The target is a putative zinc ribbon domain-containing protein from Archaea, possibly just one domain of it: MEGNPCESCNRPMHSEKNHGGGFAGNPYCDFCTDGDGNLNSFEEIRKGMVDFAVSRDDIGTREAQEVANQHLRKMPAWRHLYEAE

The starting binder is a nanobody (VHH) of 124 residues: QVQLQESGGGLVQAGGSLRLSCAASEHPEGIYGAGWFRQAPGKEREFVAAIAWFGGSTYYADSVKGRFTISRDNAKRTQYLQMSSLKPEDTAVYYCAALGLDGSLTSLEDYSYWGQGTQVTVSS

The predicted pose of the binder on its target:
């Protein structure tokens, strides 16, 4: 059985320690939360995804921003921020 | 295969600052985070700081919060540990390490790749 996906970034959480704060009931993973299990700001999350895409995919910042936005607009934690047209 | 190389260690007076660097030898397929650990003589290796490569999270041991800052330069495939307000008890060999997708950022046993270490000595 696949782990529950993080509702901020979609990372699979296969074990209790993958959850923010180490609490299996937390819908967010430890990559997206602080040491108490609280979700980081949207700006922090988006910046991290842009930086990751630049580094891993060897793409420019503008393209990485587009990739990050396409991903985040689908996430339960963040999609409401893309609905304010 | 990922190879990690630390640099920036040395001797510094209490209250001083150092910046440690850790460079990766190649694009690290399967690596999603990085950490710094340290080991003082006669003690077990302990967690210092970690950074997730996406999601923005950083973690610090209580003993270094407010004094140490971990960061990453994605273009250089390099992570840094900025150490300020150094104390004699910070004296240790500092190791950088790399973490895969399933590992926890603060769990020493989850880190798959390790550098050889760099000595930091803080004199009183």
């Amino acid at each position: 059985m696949e782990g529950n996906p993080c509702e901020s970034c979609n990372r699979p959480m296969h074990s209790e320690k993958n959850h923010g704060g180490g609490f299996a009931g937390n819908p967010y993973c430890d990559f997206c939360t602080d040491g108490d299990g609280n979700l980081n700001s949207f700006e922090e999350i988006r910046k991290g995804m842009v930086d990751f895409a630049v580094s891993r995919d060897d793409i420019g910042t503008r393209e990485a921003q587009e990739v990050a936005n396409q991903h985040l607009r689908k996430m339960p934690a963040w999609r409401h921020l893309y609905e304010a047209e | 295969q990922v190879q990690l190389q630390e640099s920036g260690g040395g001797l510094v007076q209490a209250g001083g600052s150092l910046r440690l660097s850790c460079a990766a030898s190649e694009h690290p397929e399967g690596i999603y985070g990085a950490g710094w650990f340290r080991q003082a003589p006669g003690k077990e290796r302990e967690f210092v700081a970690a950074i997730a490569w996406f999601g923005g999270s950083t973690y610090y041991a209580d003993s270094v919060k407010g004094r140490f800052t971990i960061s990453r330069d994605n273009a250089k495939r390099t992570q840094y540990l900025q150490m300020s307000s150094l104390k004699p008890e910070d004296t240790a060999v500092y190791y950088c390490a790399a973490l895969g997708l399933d590992g926890s950022l603060t769990s020493l046993e989850d880190y798959s790749y390790w550098g050889q270490g760099t000595q930091v000595t803080v004199s009183s």

Residues are numbered sequentially along each chain, without an antibody scheme. All structures and binding effects here are predictions, and they may be mistaken.

The site has a hydrophobic stretch formed by the target's helical residues F31, M49 and F52, with C9 alongside. Polar residues such as R11, K17, N18, D30 and N40 complete it. The binder's CDR2 covers the hydrophobic stretch, Y32 of CDR1 reaches target F31, F52 and R56, and CDR3 meets target R11, K17, N18, D30 and F31.

## Trial 1: F54R and L105R

With F54R in CDR2 and L105R in CDR3, computed binding drops sharply. Binder F54 originally lies against target C9, R11, F31, M49 and F52, and L105 against F31. The variant has no reliable pose. Bringing charges to a largely nonpolar surface is probably costly, though either mutation could be responsible.

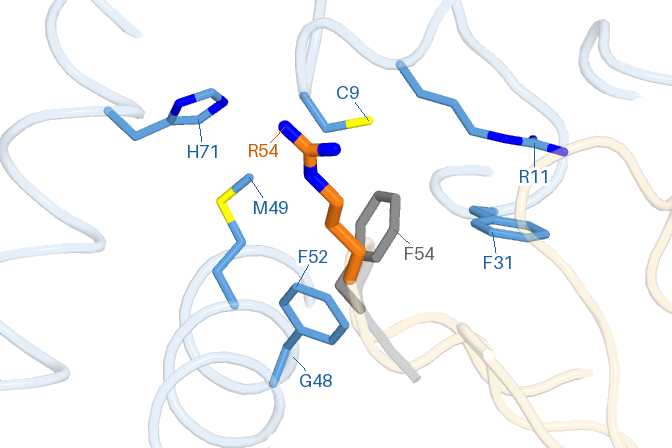
F54R near target R11, F31, M49 and F52, with the old side chain gray, the new one orange and target residues blue. Throughout, dashed lines are the polar contacts of just the one model drawn; the discussion ignores those that don't recur across predictions.

## Trial 2: G55M

G55M, in CDR2, is expected to hurt. The glycine's backbone hydrogen-bonds to target N40, whereas the methionine variant cannot be placed with confidence. The loop may lack room for a side chain here, or need a backbone shape that glycine adopts easily.

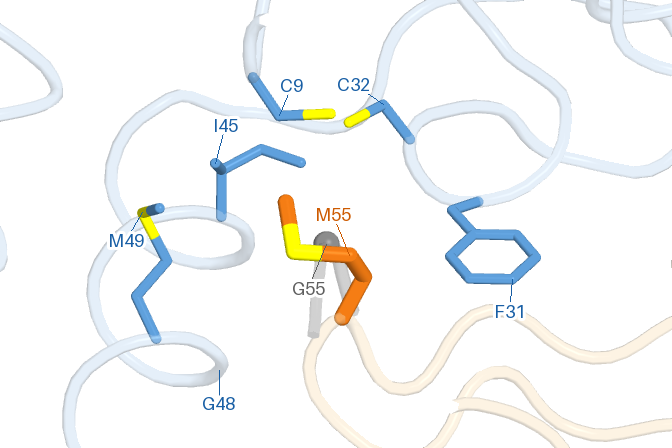
G55M near target F31, I45, G48 and M49.

## Trial 3: F54V and D102T

Pairing F54V in CDR2 with D102T in CDR3 leaves the ranking about level. Valine retains target M49 and F52 but loses C9, R11 and F31. Threonine preserves the backbone hydrogen bond to target N18 and adds contact with H14. Both may be harmless, or one may offset the other.

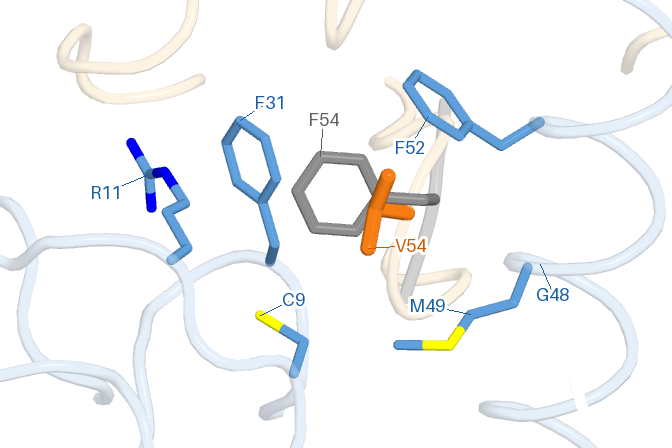
F54V near target F31, M49 and F52.

## Trial 4: G55N and L99Y

The calculation strongly disfavors G55N in CDR2 together with L99Y in CDR3. Binder G55 bonds to target N40 and L99 rests against F31, but the variant yields no trustworthy pose. Losing the glycine is a suspect after trial 2, although the bulkier tyrosine could contribute.

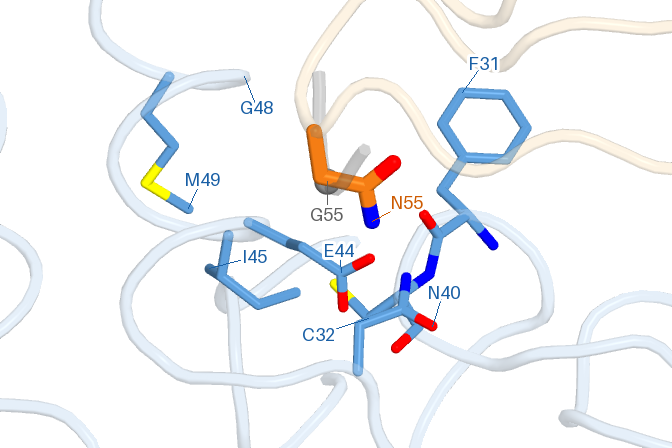
G55N near target F31, N40 and I45, with the variant laid onto the earlier design's pose.

## Trial 5: E29R

E29R reverses a charge in CDR1, with little predicted effect. Neither side chain makes lasting contact with the target, which probably explains the indifference. The starting sequence remains the best design so far.

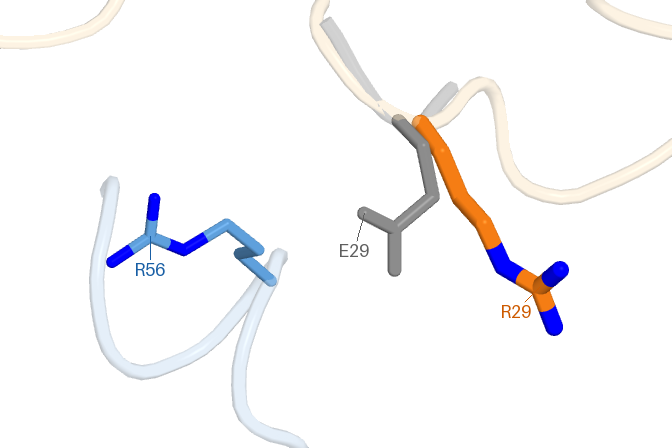
E29R with target R56.

## Trial 6: G56P and D102P

Two prolines, G56P in CDR2 and D102P in CDR3, rank far worse. Binder G56 only grazes target F31, N40, E44 and G48, while the D102 backbone bonds to N18. The variant's placement is uncertain. Proline restricts the backbone and lacks an amide hydrogen, so either loop could be disturbed.

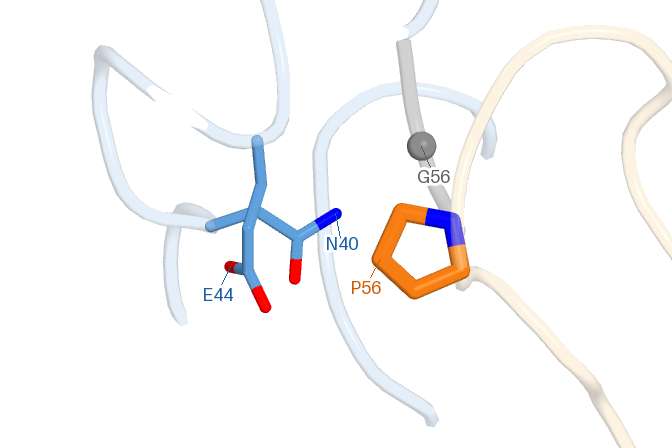
G56P near target N40 and E44.

## Trial 7: S57N

Computed binding goes down with S57N in CDR2. The serine sits against target F31 and hydrogen-bonds to N40 and to the backbone from D30 to T33. Asparagine gives no dependable pose. It is also polar, but may be too large for such close quarters.

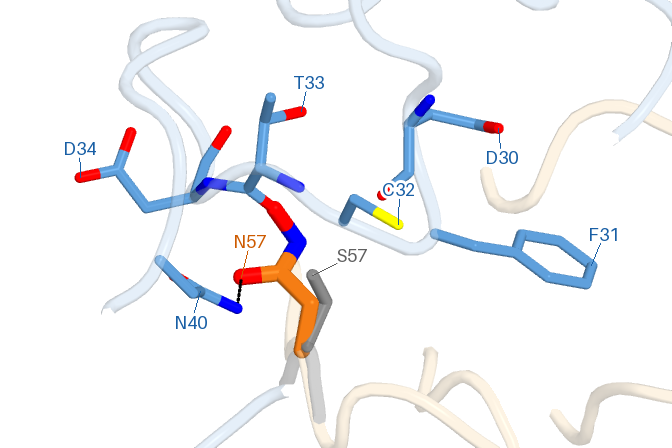
S57N near target D30, F31, C32, T33 and N40.

## Trial 8: W53F

The predicted effect of W53F, in CDR2, is positive. Both rings lie against target F52. Elsewhere, binder Y59 gains a hydrogen bond to target T33, S104 gains one to the K17 backbone, and L105 settles against D30, while F54 loses R11. The smaller ring may let the loops seat better. W53F is carried forward.

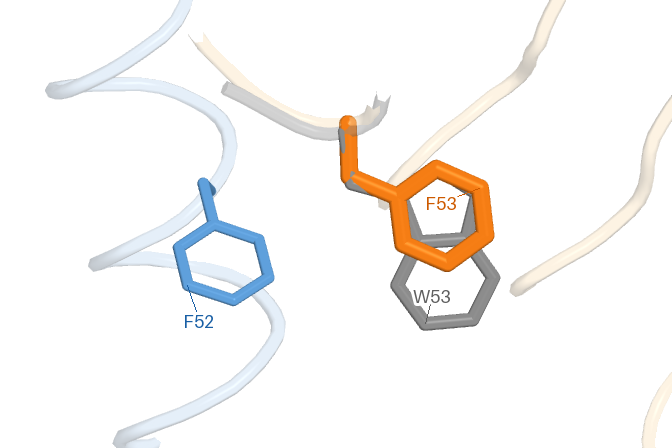
W53F beside target F52.

## Trial 9: L105H

L105H, in CDR3, is expected to hurt considerably. Leucine covers target D30 and F31 and bonds to D30 through its backbone. Histidine still hydrogen-bonds to D30 but loses that packing, and binder S104 and S107 lose their bonds to target K17. A polar ring seems a poor substitute for hydrophobic contact with F31.

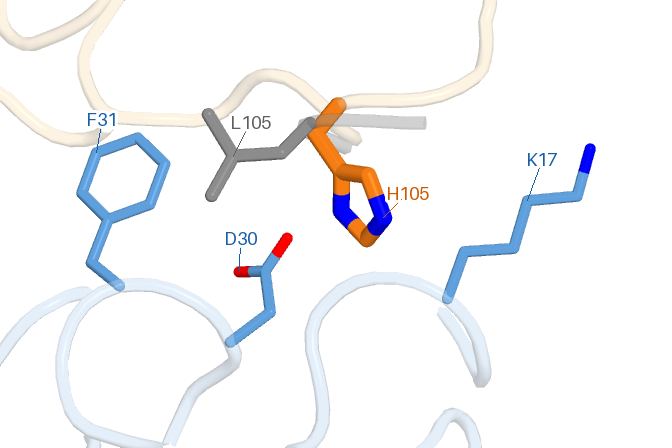
L105H near target K17, D30 and F31.

## Trial 10: F54Q and D110P

Combining F54Q in CDR2 with D110P in CDR3 sends computed binding far down. The mutations remove a ring that contacts target C9, F31, M49 and F52, and a salt bridge to K17. No credible pose emerges, and either loss could matter.

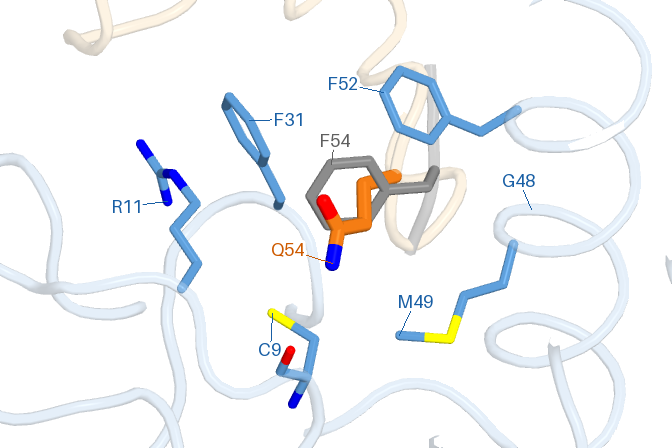
F54Q near target C9, F31, M49 and F52.

## Trial 11: F54I

On its own, F54I in CDR2 ranks about the same as the best design so far. Isoleucine keeps target C9, M49 and F52, giving up F31. Read alongside the valine, arginine and glutamine variants, this suggests that hydrophobicity matters more here than an aromatic ring. F54 stays.

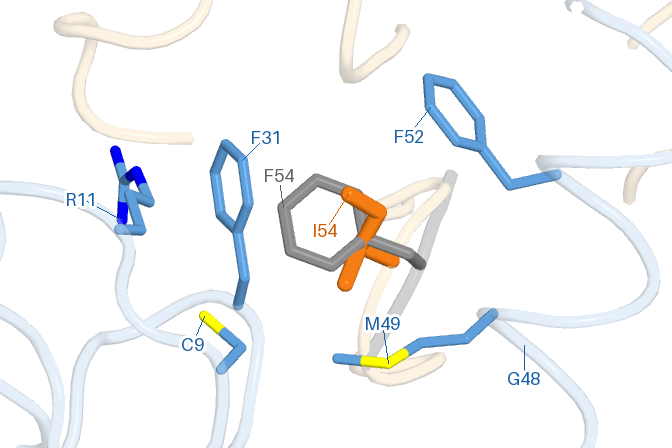
F54I near target C9, F31, M49 and F52.

## Trial 12: L101Y and S104A

The calculation favors L101Y with S104A, both in CDR3. Tyrosine keeps leucine's packing and backbone bond with target R11 and extends to P12. Alanine gives up serine's bond to the K17 backbone but lies against both K17 and N18. Broader packing may outweigh the lost hydrogen bonding, though neither mutation is isolated. Both join W53F in the best design so far.

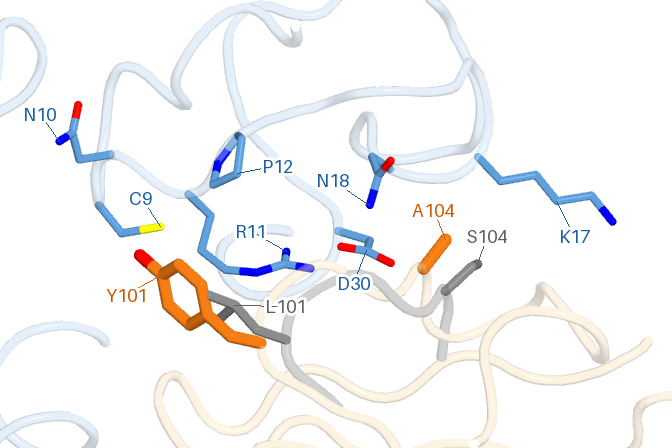
S104A and L101Y near target R11, P12, K17 and N18.

## Trial 13: A52L and G55S

The predicted effect of A52L and G55S, both in CDR2, is strongly negative. Leucine contacts target F31 as alanine does, but serine loses glycine's bond to N40 and merely brushes G48. The binder shifts, separating its Y32 from target R56, its F53 from F52, and its F54 from C9. Extra bulk at either position could displace the loop.

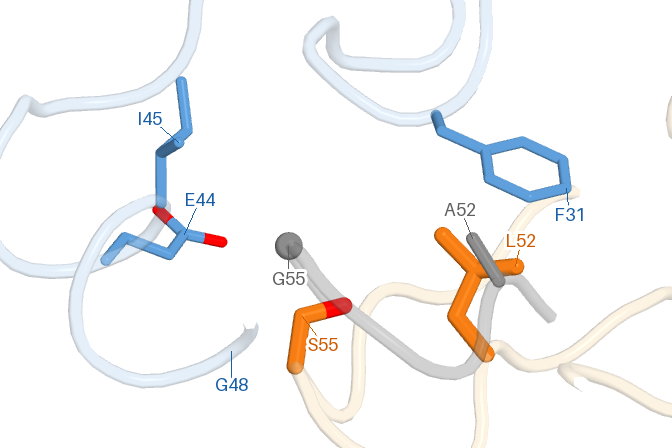
G55S and A52L near target F31, E44, I45 and G48.

## Trial 14: G55D

G55D, alone in CDR2, ranks far worse. Where glycine's backbone bonds to target N40, aspartate leaves the binder without a well-defined pose. Repulsion from target E44 could add to the cost, but every replacement tried here fares badly, which points to a need for glycine itself.

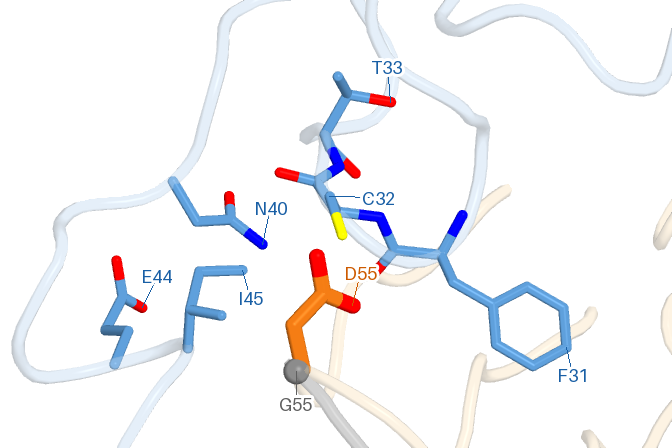
G55D near target N40, E44 and I45, with the variant laid onto the earlier design's pose.

## Trial 15: S57G

Computed binding goes up with S57G in CDR2. Serine's contact with target F31 and its hydrogen bonds to F31, T33 and N40 give way to a backbone-to-backbone bond with F31. Neighboring binder G56 gains a backbone bond to N40. Removing the side chain may let the main chain fit more closely, consistent with asparagine's poor showing. S57G is kept.

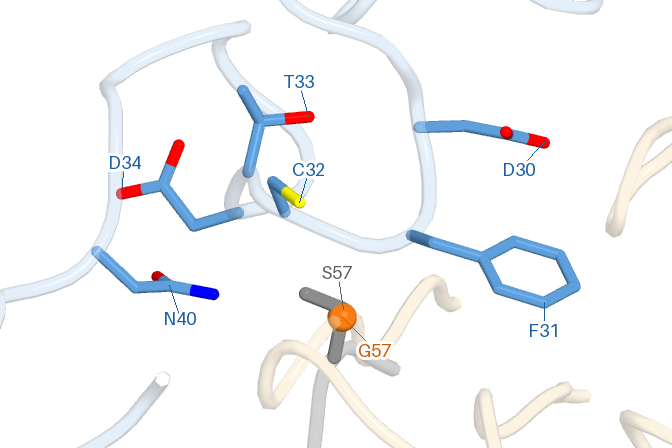
S57G near target F31, T33 and N40.

## Trial 16: A52M and F53Y

A52M with F53Y, both in CDR2, is heavily disfavored. Binder A52 touches target F31 and F53 touches F52, but the variant has no convincing placement. As in trial 13, enlarging position 52 may crowd the interface, though tyrosine's hydroxyl could also be at fault.

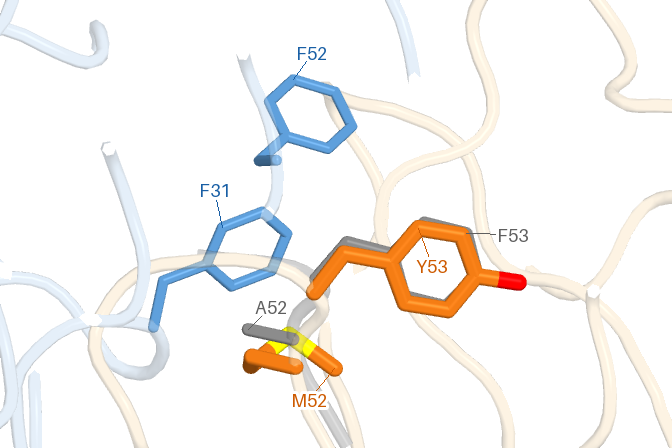
F53Y and A52M near target F31 and F52.

## Trial 17: L105F

In CDR3, L105F ranks worse. Phenylalanine keeps leucine's backbone bond to target D30 and its contacts with D30 and F31. However, binder Y59 loses its hold on target G21 and D30. The larger ring may unsettle that part of the interface, suggesting that shape counts here as well as hydrophobicity.

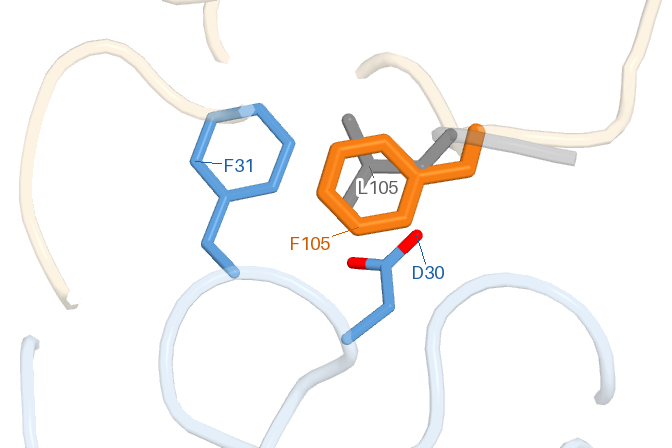
L105F beside target D30 and F31.

## Trial 18: G56K

G56K, in CDR2, leaves computed binding essentially unchanged. Lysine preserves the backbone bonds to target F31 and N40 and adds contact with E44 and G48. There seems to be room for a side chain, but the contacts do not explain why it brings no gain. G56 stays.

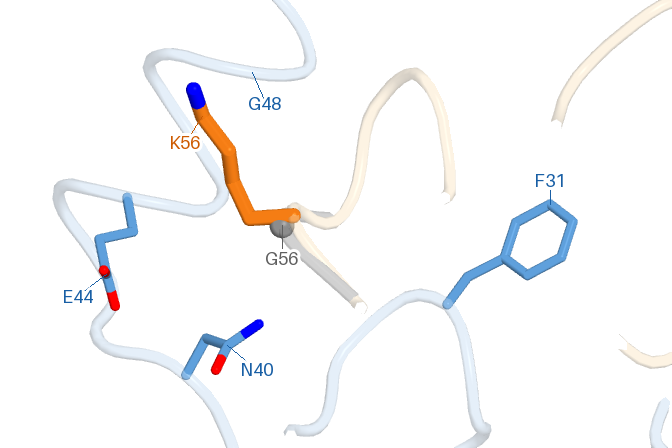
G56K near target F31, N40, E44 and G48.

## Trial 19: Y101F

The predicted effect of Y101F, in CDR3, is neutral. Phenylalanine makes the same backbone bond to target R11 and covers R11 and P12 as tyrosine does, so the hydroxyl appears dispensable. Y101 is retained.

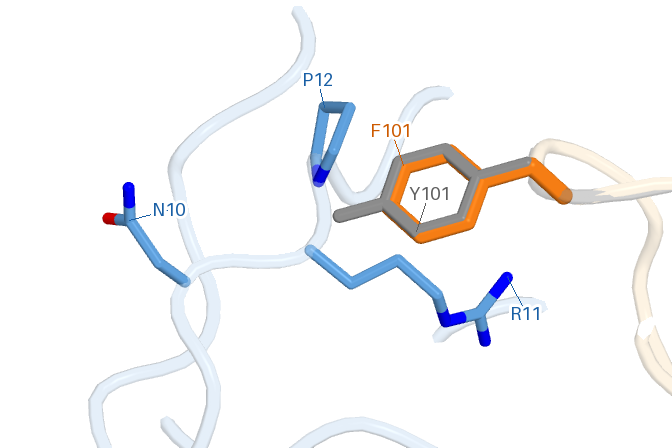
Y101F near target N10, R11 and P12.

## The final design

The best design overall carries W53F, S57G, L101Y and S104A: QVQLQESGGGLVQAGGSLRLSCAASEHPEGIYGAGWFRQAPGKEREFVAAIAFFGGGTYYADSVKGRFTISRDNAKRTQYLQMSSLKPEDTAVYYCAALGYDGALTSLEDYSYWGQGTQVTVSS

It ranks far better than the start, and its interface is predicted with confidence.

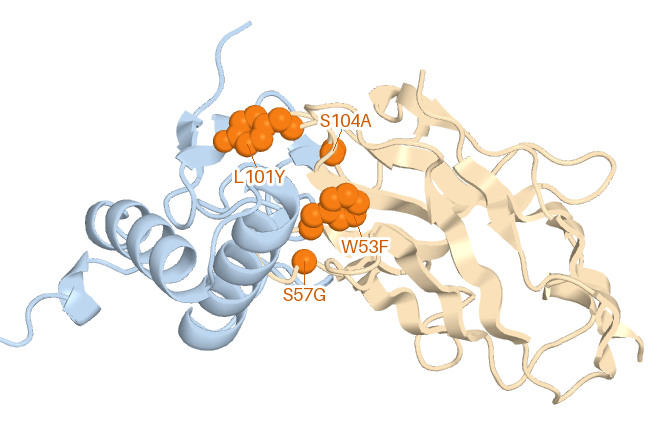
The whole final complex, with the target pale blue, the binder pale orange and side chains that differ from the start as orange spheres.

## What this target wants

The predictions favor hydrophobic side chains of suitable size over target F31, M49 and F52. On the binder, that means phenylalanine over tryptophan at 53, phenylalanine or isoleucine at 54, and leucine over histidine or phenylalanine at 105. Binder Y32, A52 and L99 also cover this surface, and Y59 spans target G21, D30 and T33 to G35, though none of these is varied alone.

Near target F31 and N40, the calculation favors close backbone contact, with glycine at binder positions 55 and 57; position 56 also accepts lysine. In CDR3, it favors an aromatic ring at 101 against target R11 and P12, paired with alanine at 104 against K17 and N18, while the loop's backbone bonds to R11, N18 and D30.

The clearest predicted liabilities are a side chain at 55, a larger one at 57, and replacing L105. Polar or charged residues at 54, bulk at 52 and prolines at 56, 102 or 110 also look worth avoiding, although that evidence comes only from paired mutations.